The target is a NUDIX hydrolase from Actinomycetes.

Target sequence: MSIVDDLQLEGAPEKEFNPGVAGRLPRKRIAAGALIRNRGGEILFVVPNYKPGLDIPGGIAEEGEQPKAACIREVAEETGLALPVGDLLVVDWVPRHGVWGDAVMFIFDGGEIGTIPGSGNIDPELDGLVMLSLADASYQLRPSMVRRLSVAIDAAETGRTIYAEFGRPV

Starting nanobody sequence: EVQLVESGGGLVQPGRSLTLSCAASGFTLSSSSMGWYRQAPGKQRELVAAIVQGLLIYADSVKGRFTISRDNAKNSIYLQMNSLRPEDTALYYCAAIGRRSFLSYWGQGTQVTVSS

Backbone model:
Amino acid sequence: MSIVDDLQLEGAPEKEFNPGVAGRLPRKRIAAGALIRNRGGEILFVVPNYKPGLDIPGGIAEEGEQPKAACIREVAEETGLALPVGDLLVVDWVPRHGVWGDAVMFIFDGGEIGTIPGSGNIDPELDGLVMLSLADASYQLRPSMVRRLSVAIDAAETGRTIYAEFGRPV
Amino acid sequence: EVQLVESGGGLVQPGRSLTLSCAASGFTLSSSSMGWYRQAPGKQRELVAAIVQGLLIYADSVKGRFTISRDNAKNSIYLQMNSLRPEDTALYYCAAIGRRSFLSYWGQGTQVTVSS
Repeated sequence: MSIVDDLQLEGAPEKEFNPGVAGRLPRKRIAAGALIRNRGGEILFVVPNYKPGLDIPGGIAEEGEQPKAACIREVAEETGLALPVGDLLVVDWVPRHGVWGDAVMFIFDGGEIGTIPGSGNIDPELDGLVMLSLADASYQLRPSMVRRLSVAIDAAETGRTIYAEFGRPV
Repeated sequence: EVQLVESGGGLVQPGRSLTLSCAASGFTLSSSSMGWYRQAPGKQRELVAAIVQGLLIYADSVKGRFTISRDNAKNSIYLQMNSLRPEDTALYYCAAIGRRSFLSYWGQGTQVTVSS
């Protein structure tokens, strides 16, 4: 049963009580990324060429795109890996910072890889890929990302998805 | 033991079509990701198309021209390549990643050559 099939069975859409209200509701960006590790516990990072520092493979979900699908797509685009993703590890609310409104970030377990893949499909916005422990990566990450990844590692080890706010479980 | 066997490569003129096939044994497609990579001489291997947990992924260079599909009954995936261009010339590999194995498996490759 697909989402399209379920929508056909959902019945009539709810009507707006006040015309146009649906378009005026607040919106948040949805980001989705993958925690991908090697056997030694090092994390796969991307190296953006448009800003300093590291990120995990991932990006913003497009209109109509599920967070999991966005994660899979962004991982493939940035790393060339057609990786299935596993459990959801973290849902993190990220506050407004500068021009960027608040967001919700999803981190999925991307599993274990043996070696960094050949980079024939490197996104032109990246300088490359690197495997680093969280400790070694920490000075190239924002503090909230260090906290968020630490939470993601804990979630993977316990098998329990964690809700966090700005990288702190609540 | 996991085996991936590609077929369907060959020499074709620009604008023509080919269908690549990859038969898999030793694992079940429904629990894995499978796809096609290619490597041209002097270049790095690149993802062409993949099926990942039901999501279809295409490299920008092939969108609208190539279609990946799966036949679970035959435990096979296919790559329909339309409107072929000289830059599609490469050795095409079938690859799979088992969800629980954390391993990637590769076929031996099938050559596609597009020249006038």

All structures and outcomes here are computed predictions of the interface, not measurements.

The first round tries V52L in the binder's CDR2 (numbering is sequential along each chain). Val52 rests against the target's Ile72, Ala82 and Pro84. Should V52L be adopted, the target is predicted to be held far more weakly. The variant has no reliable pose, so its contacts are unknown, but this hydrophobic patch may lack room for the longer leucine. The starting design remains the parent, the best design so far, on which the next replacement is made.

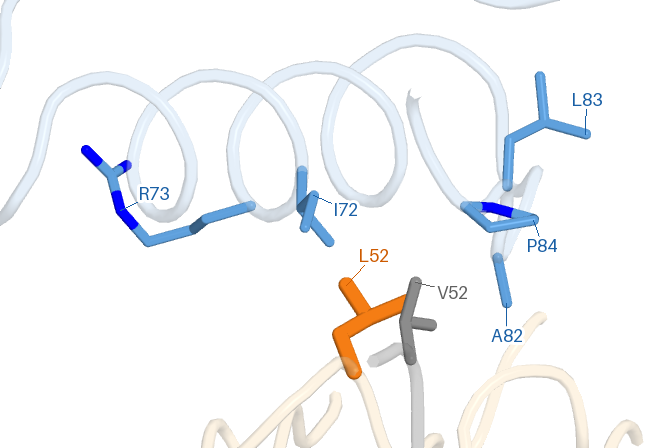
V52L laid onto the parent's pose, with the old side chain gray, the new one orange, and target residues Ile72, Ala82 and Pro84 among those in blue. Dashes in these pictures mark polar contacts in a single prediction; the discussion ignores those that don't recur across predictions.

Round two makes F102H in CDR3, where Phe102 leans on the target's Glu112. Here F102H sharply lowers predicted binding. No dependable complex emerges, and one possibility is that the smaller, more polar ring buries less well than phenylalanine. Phe102 stays.

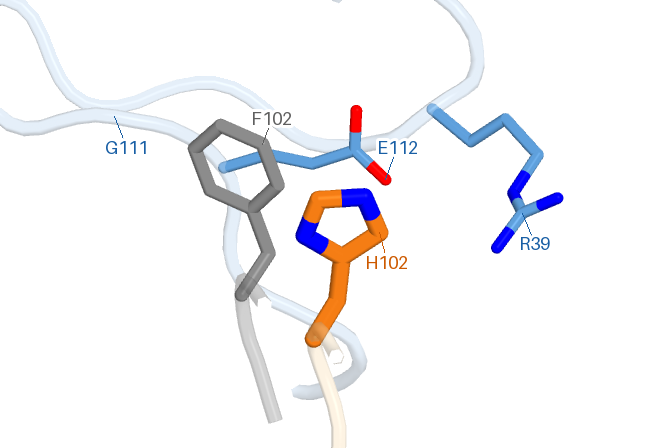
F102H overlaid on the parent's pose, near target residues Arg39, Gly111 and Glu112.

Round three tests I57M in CDR2. Ile57 touches Ala76 on a target helix. The modelled effect of I57M on binding is negative, and the parent is kept. The variant cannot be placed with confidence, but a flexible methionine may cover the small alanine less neatly than a branched isoleucine does.

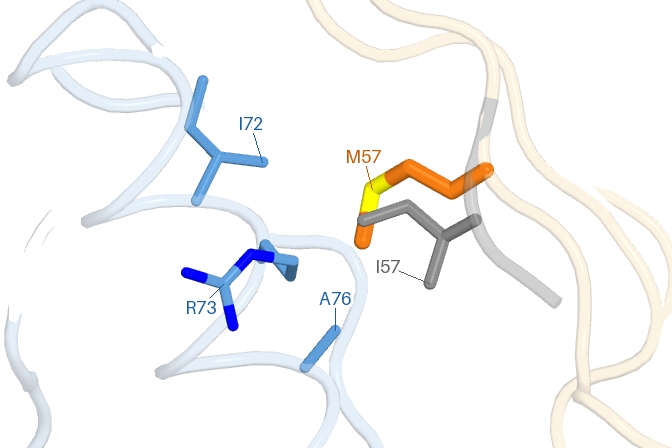
I57M beside target residues Ile72, Arg73 and Ala76.

Round four brings S33F to CDR1. Ser33 hydrogen-bonds to the backbone of the target's Ala82 and lies against its Pro84. In the prediction, the S33F mutant looks like a large step backward, so it is dropped. Its pose is uncertain. Phenylalanine has no hydroxyl to offer, and its ring probably needs more space than is available so close to the target's backbone.

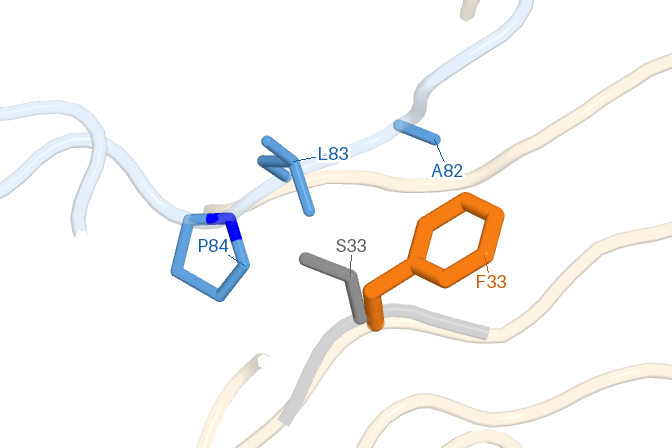
S33F with target residues Ala82, Leu83 and Pro84.

Round five tries V52Y, replacing the binder valine that meets the target's Ile72, Ala82 and Pro84. The variant is expected to associate with the target far less readily than the parent. As with leucine, no trustworthy pose is found, which suggests a tight limit on side-chain size here. Val52 is retained.

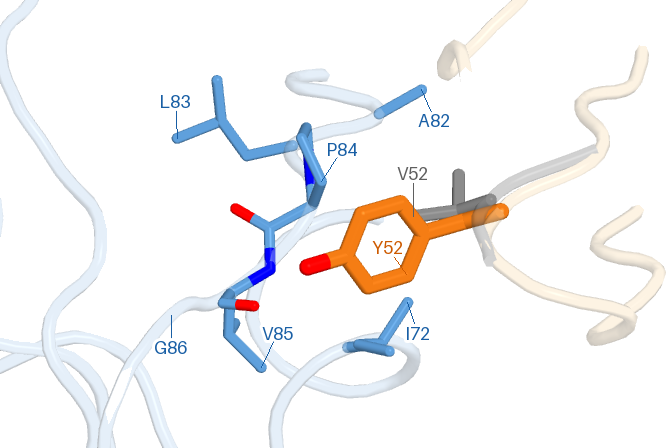
V52Y laid onto the parent's pose, with target Ile72 and the loop from Ala82 to Gly86.

Round six pairs S33G with M34V in CDR1. Ser33 bonds to the target's Ala82 backbone and touches Pro84, while Met34 has no consistent target contact. Applied together, the replacements yield a tighter predicted binder, which becomes the parent. Gly33 only grazes Ala82 and Pro84, and Val34 only grazes Ala82. Elsewhere, binder Leu55 gains contact with target Arg73, while binder Glu46 leaves target Gly120 and binder Leu47 loses its backbone hydrogen bond to target Asn121. Less bulk may let CDR1 settle against the target loop, consistent with S33F, but neither replacement can be credited alone.

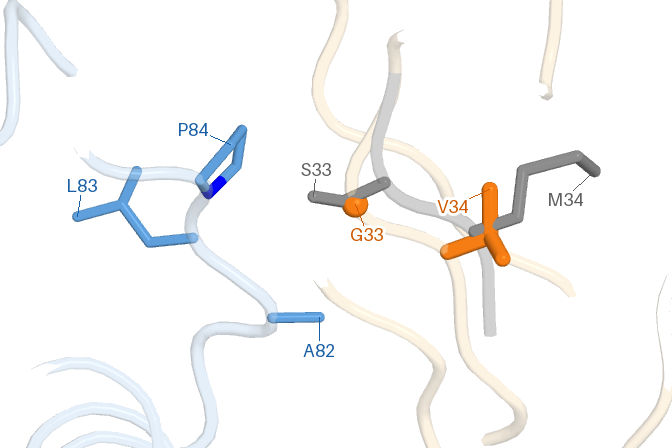
S33G and M34V next to target residues Ala82, Leu83 and Pro84.

Round seven makes Q53E in CDR2. Gln53 lies against the target's Ile72 and Pro84 and hydrogen-bonds to the backbone of Val85. Should Q53E be adopted, the target is expected to be held more weakly, so Gln53 stays. Glu53 keeps those contacts and adds a salt bridge to target Lys68, and binder Gln44 reaches target Ser119. However, binder Ile97 and Phe102 lose touch with target Pro84 and Ile113, respectively. Partly burying a charge beside hydrophobic residues may cost more than the salt bridge returns.

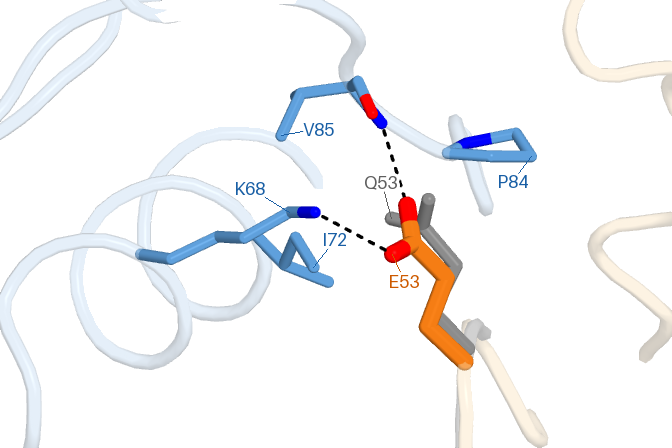
Q53E among target residues Lys68, Ile72, Pro84 and Val85.

Round eight tests Q53Y at the same glutamine, which contacts target Ile72, Pro84 and Val85. Here Q53Y lowers computed binding and is set aside. Tyr53 preserves the contacts and adds a hydrogen bond to the Pro84 backbone, and the binder's framework gains hydrogen bonds to target Ser119 and Asn121. Binder Leu55 and Phe102, though, part from target Arg73 and Ile113. The ring may shift the binder, trading packing for less valuable hydrogen bonds.

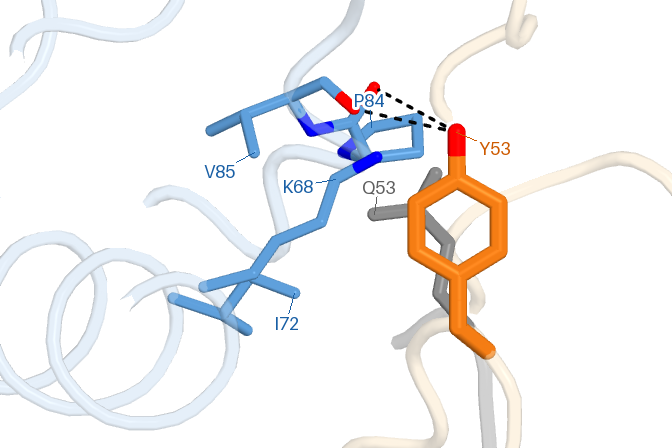
Q53Y with target residues Lys68, Ile72, Pro84 and Val85.

Round nine combines I97R and S101T in CDR3. In the parent, Ile97 sits on the target's Ala82 and Pro84, and Ser101 just brushes target Glu112. The predicted effect of the pair on binding is negative, and neither is kept. Arg97 makes only glancing contact with target Leu83, Pro84, Glu112 and Ile113, while Thr101 still just brushes Glu112. Binder Leu47 regains its bond to target Asn121. Exchanging hydrophobic packing for a charge at 97 is a plausible cause, though the two replacements are not separated.

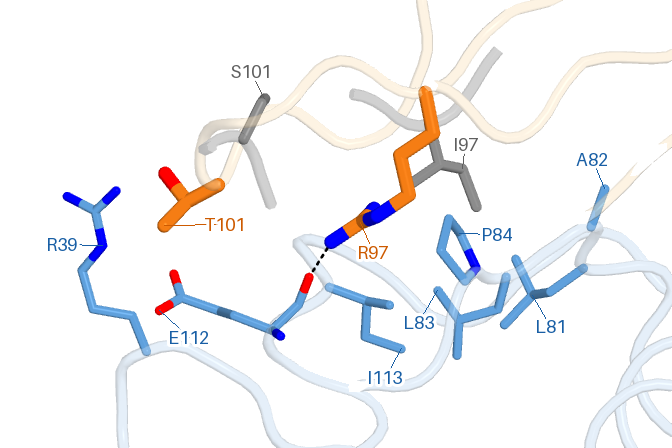
I97R and S101T with target residues Leu81 to Pro84, Glu112 and Ile113.

Round ten tries V52I, adding one carbon to the binder side chain that faces target Ile72, Ala82 and Pro84. As modelled, the V52I mutant looks like a step backward, though a smaller one than leucine or tyrosine. Ile52 touches the same residues, binder Leu47 bonds to target Asn121, and contact with target Arg73 passes from binder Leu55 to Ile57. Valine-like branching seems to preserve the pose, but even this much extra volume probably crowds the site. The parent is unchanged.

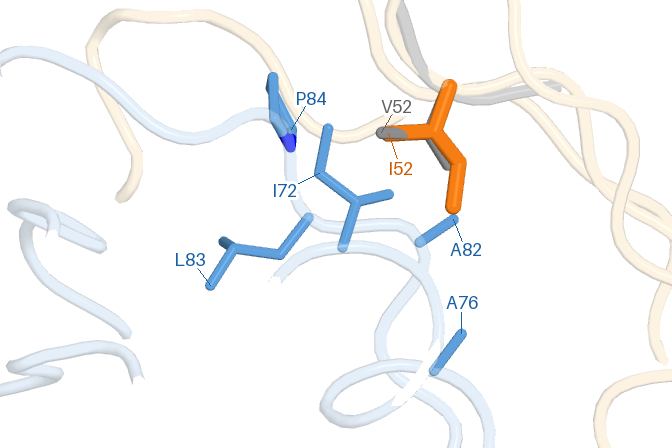
V52I against target residues Ile72, Ala76, Ala82 and Pro84.

Round eleven makes I97M, at the CDR3 isoleucine resting on target Ala82 and Pro84. Applied to this binder, I97M yields a tighter binder in the prediction and is carried forward. Met97 lies against target Leu81 and Ala82. Binder Gln44 and Leu47 gain hydrogen bonds to target Ser119 and Asn121, and binder Arg99 now meets target Val85. An unbranched, uncharged chain can probably reach along this nonpolar loop without the penalty that arginine would pay.

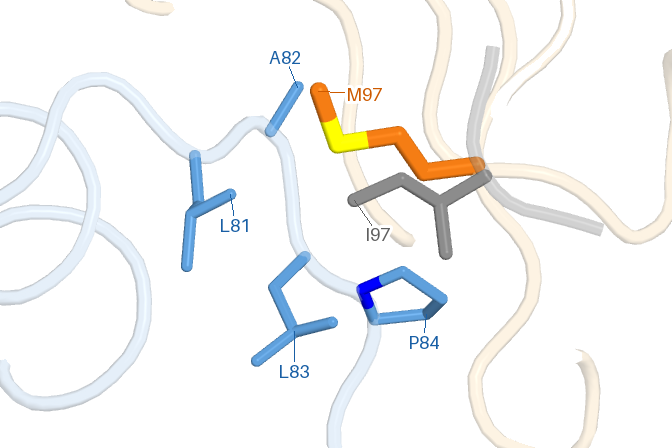
I97M beside the target loop from Leu81 to Pro84.

Round twelve tests Q53P. Binder Gln53 touches target Ile72 and Pro84 and bonds to the Val85 backbone. The variant is predicted to associate far less readily than the parent and is discarded. There is no convincing pose to inspect, but proline cannot donate a hydrogen bond and restricts the backbone, so it may distort the CDR2 turn.

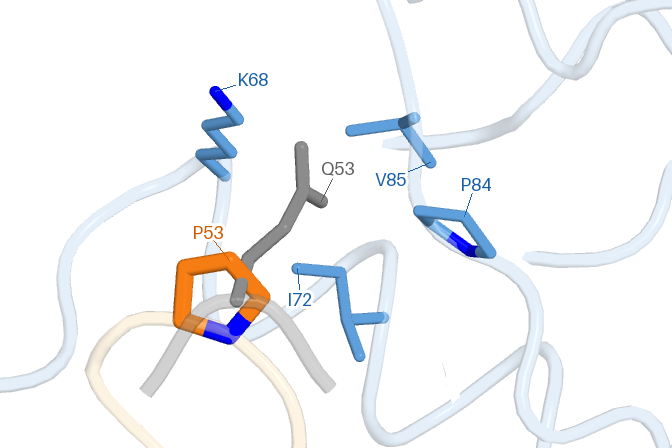
Q53P overlaid on the parent's pose, near target residues Lys68, Ile72, Pro84 and Val85.

Round thirteen makes S32M in CDR1, where Ser32 has no lasting contact with the target. With S32M adopted, the target is predicted to be held far more tightly, and this variant becomes the parent. Met32 has no lasting target contact either. The differences appear in CDR3, where Ser101 now packs against target Glu112 and hydrogen-bonds to it, including backbone to backbone, while Phe102 leaves target Arg39. The contacts at position 32 do not explain the gain, although methionine might act indirectly by shaping the binder's loops.

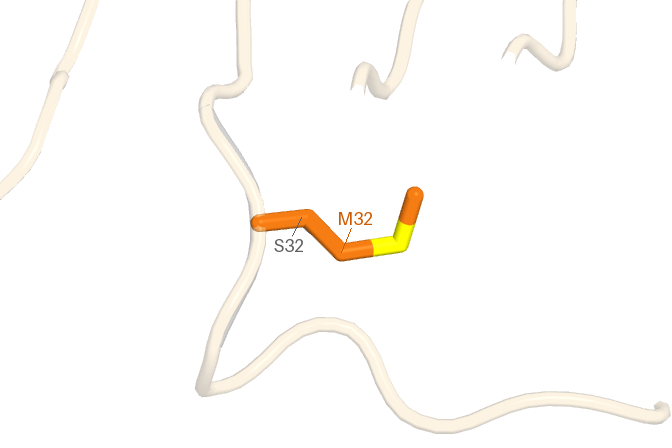
S32M, with no target residue close enough to be drawn.

Round fourteen pairs L55H in CDR2 with S101K in CDR3. Leu55 covers Ala69, Ile72 and Arg73 on the target helix, while Ser101 bonds to target Glu112 and lies against it and Ile113. Here the pair lowers predicted binding, and the parent stands. His55 retains only Ala69, and Lys101 hardly reaches Glu112. Binder Phe102 takes over the backbone bond to Glu112 and the contact with Ile113, and binder Arg45 meets target Ser119, but binder Arg99 loses its salt bridge to target Asp109. Both replaced positions give up contacts, so either could be responsible.

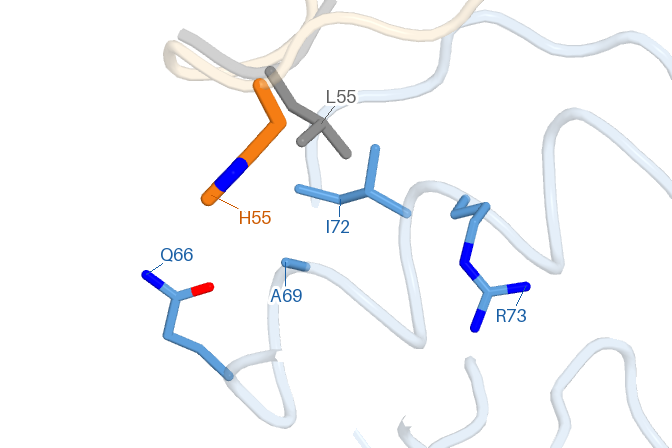
L55H with target residues Gln66, Ala69, Ile72 and Arg73.

Round fifteen tries R99K in CDR3. Arg99 stretches across the target's Pro84, Val85, Gly86 and Gly111, forms a salt bridge with Asp109, and bonds backbone to backbone with Glu112. The computed effect of R99K on binding is negative, so Arg99 stays. Lys99 keeps only the backbone bond, and binder Ser101 loses its packing and a hydrogen bond with target Glu112. Positive charge alone seems insufficient, and arginine's reach and flat guanidinium group probably matter.

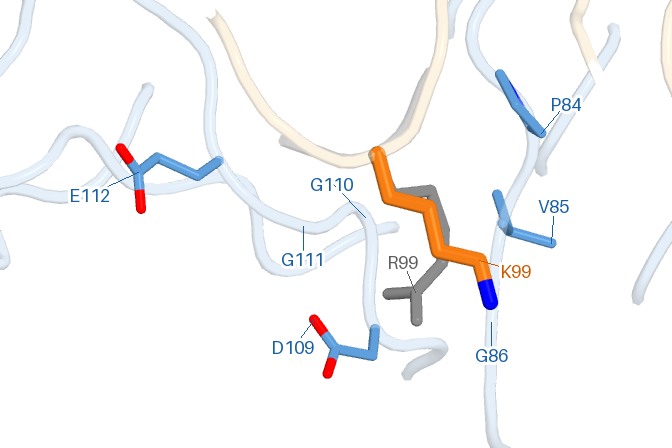
R99K with target residues Pro84 to Gly86 and Asp109 to Glu112.

The best design overall is the one from round thirteen, carrying S32M, S33G, M34V and I97M. It is predicted to bind far better than the starting nanobody, with a confidently modelled interface.

Final sequence: EVQLVESGGGLVQPGRSLTLSCAASGFTLSSMGVGWYRQAPGKQRELVAAIVQGLLIYADSVKGRFTISRDNAKNSIYLQMNSLRPEDTALYYCAAMGRRSFLSYWGQGTQVTVSS

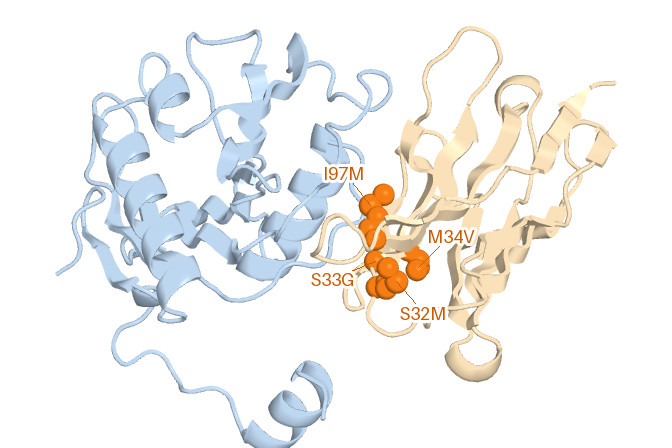
The whole final complex, with the target pale blue, the binder pale orange, and side chains that differ from the start as orange spheres.

The predictions favor a binder that covers the target's helix around Ile72 and its Leu81 to Pro84 loop with closely fitted hydrophobic side chains: valine at 52, leucine at 55, isoleucine at 57 and methionine at 97. They favor neutral glutamine at binder position 53 for the target's Val85 backbone, arginine at 99 for target Asp109, and probably a small serine at 101 for target Glu112. In the framework, Tyr37 and Leu47 hold target Gly80, and Gln44 meets target Ser119 and Gly120. CDR1 does best with Met32 and the Gly33 and Val34 pair, despite little direct contact.

They disfavor anything larger than valine at binder position 52, a bulky ring at 33, methionine at 57, lysine at 99, histidine at 102, and glutamate, tyrosine or proline at 53. Charge at 97 or 101 and histidine at 55 are also suspect, though tested only in pairs. At position 53, an added salt bridge or hydrogen bond does not appear to make up for packing lost elsewhere.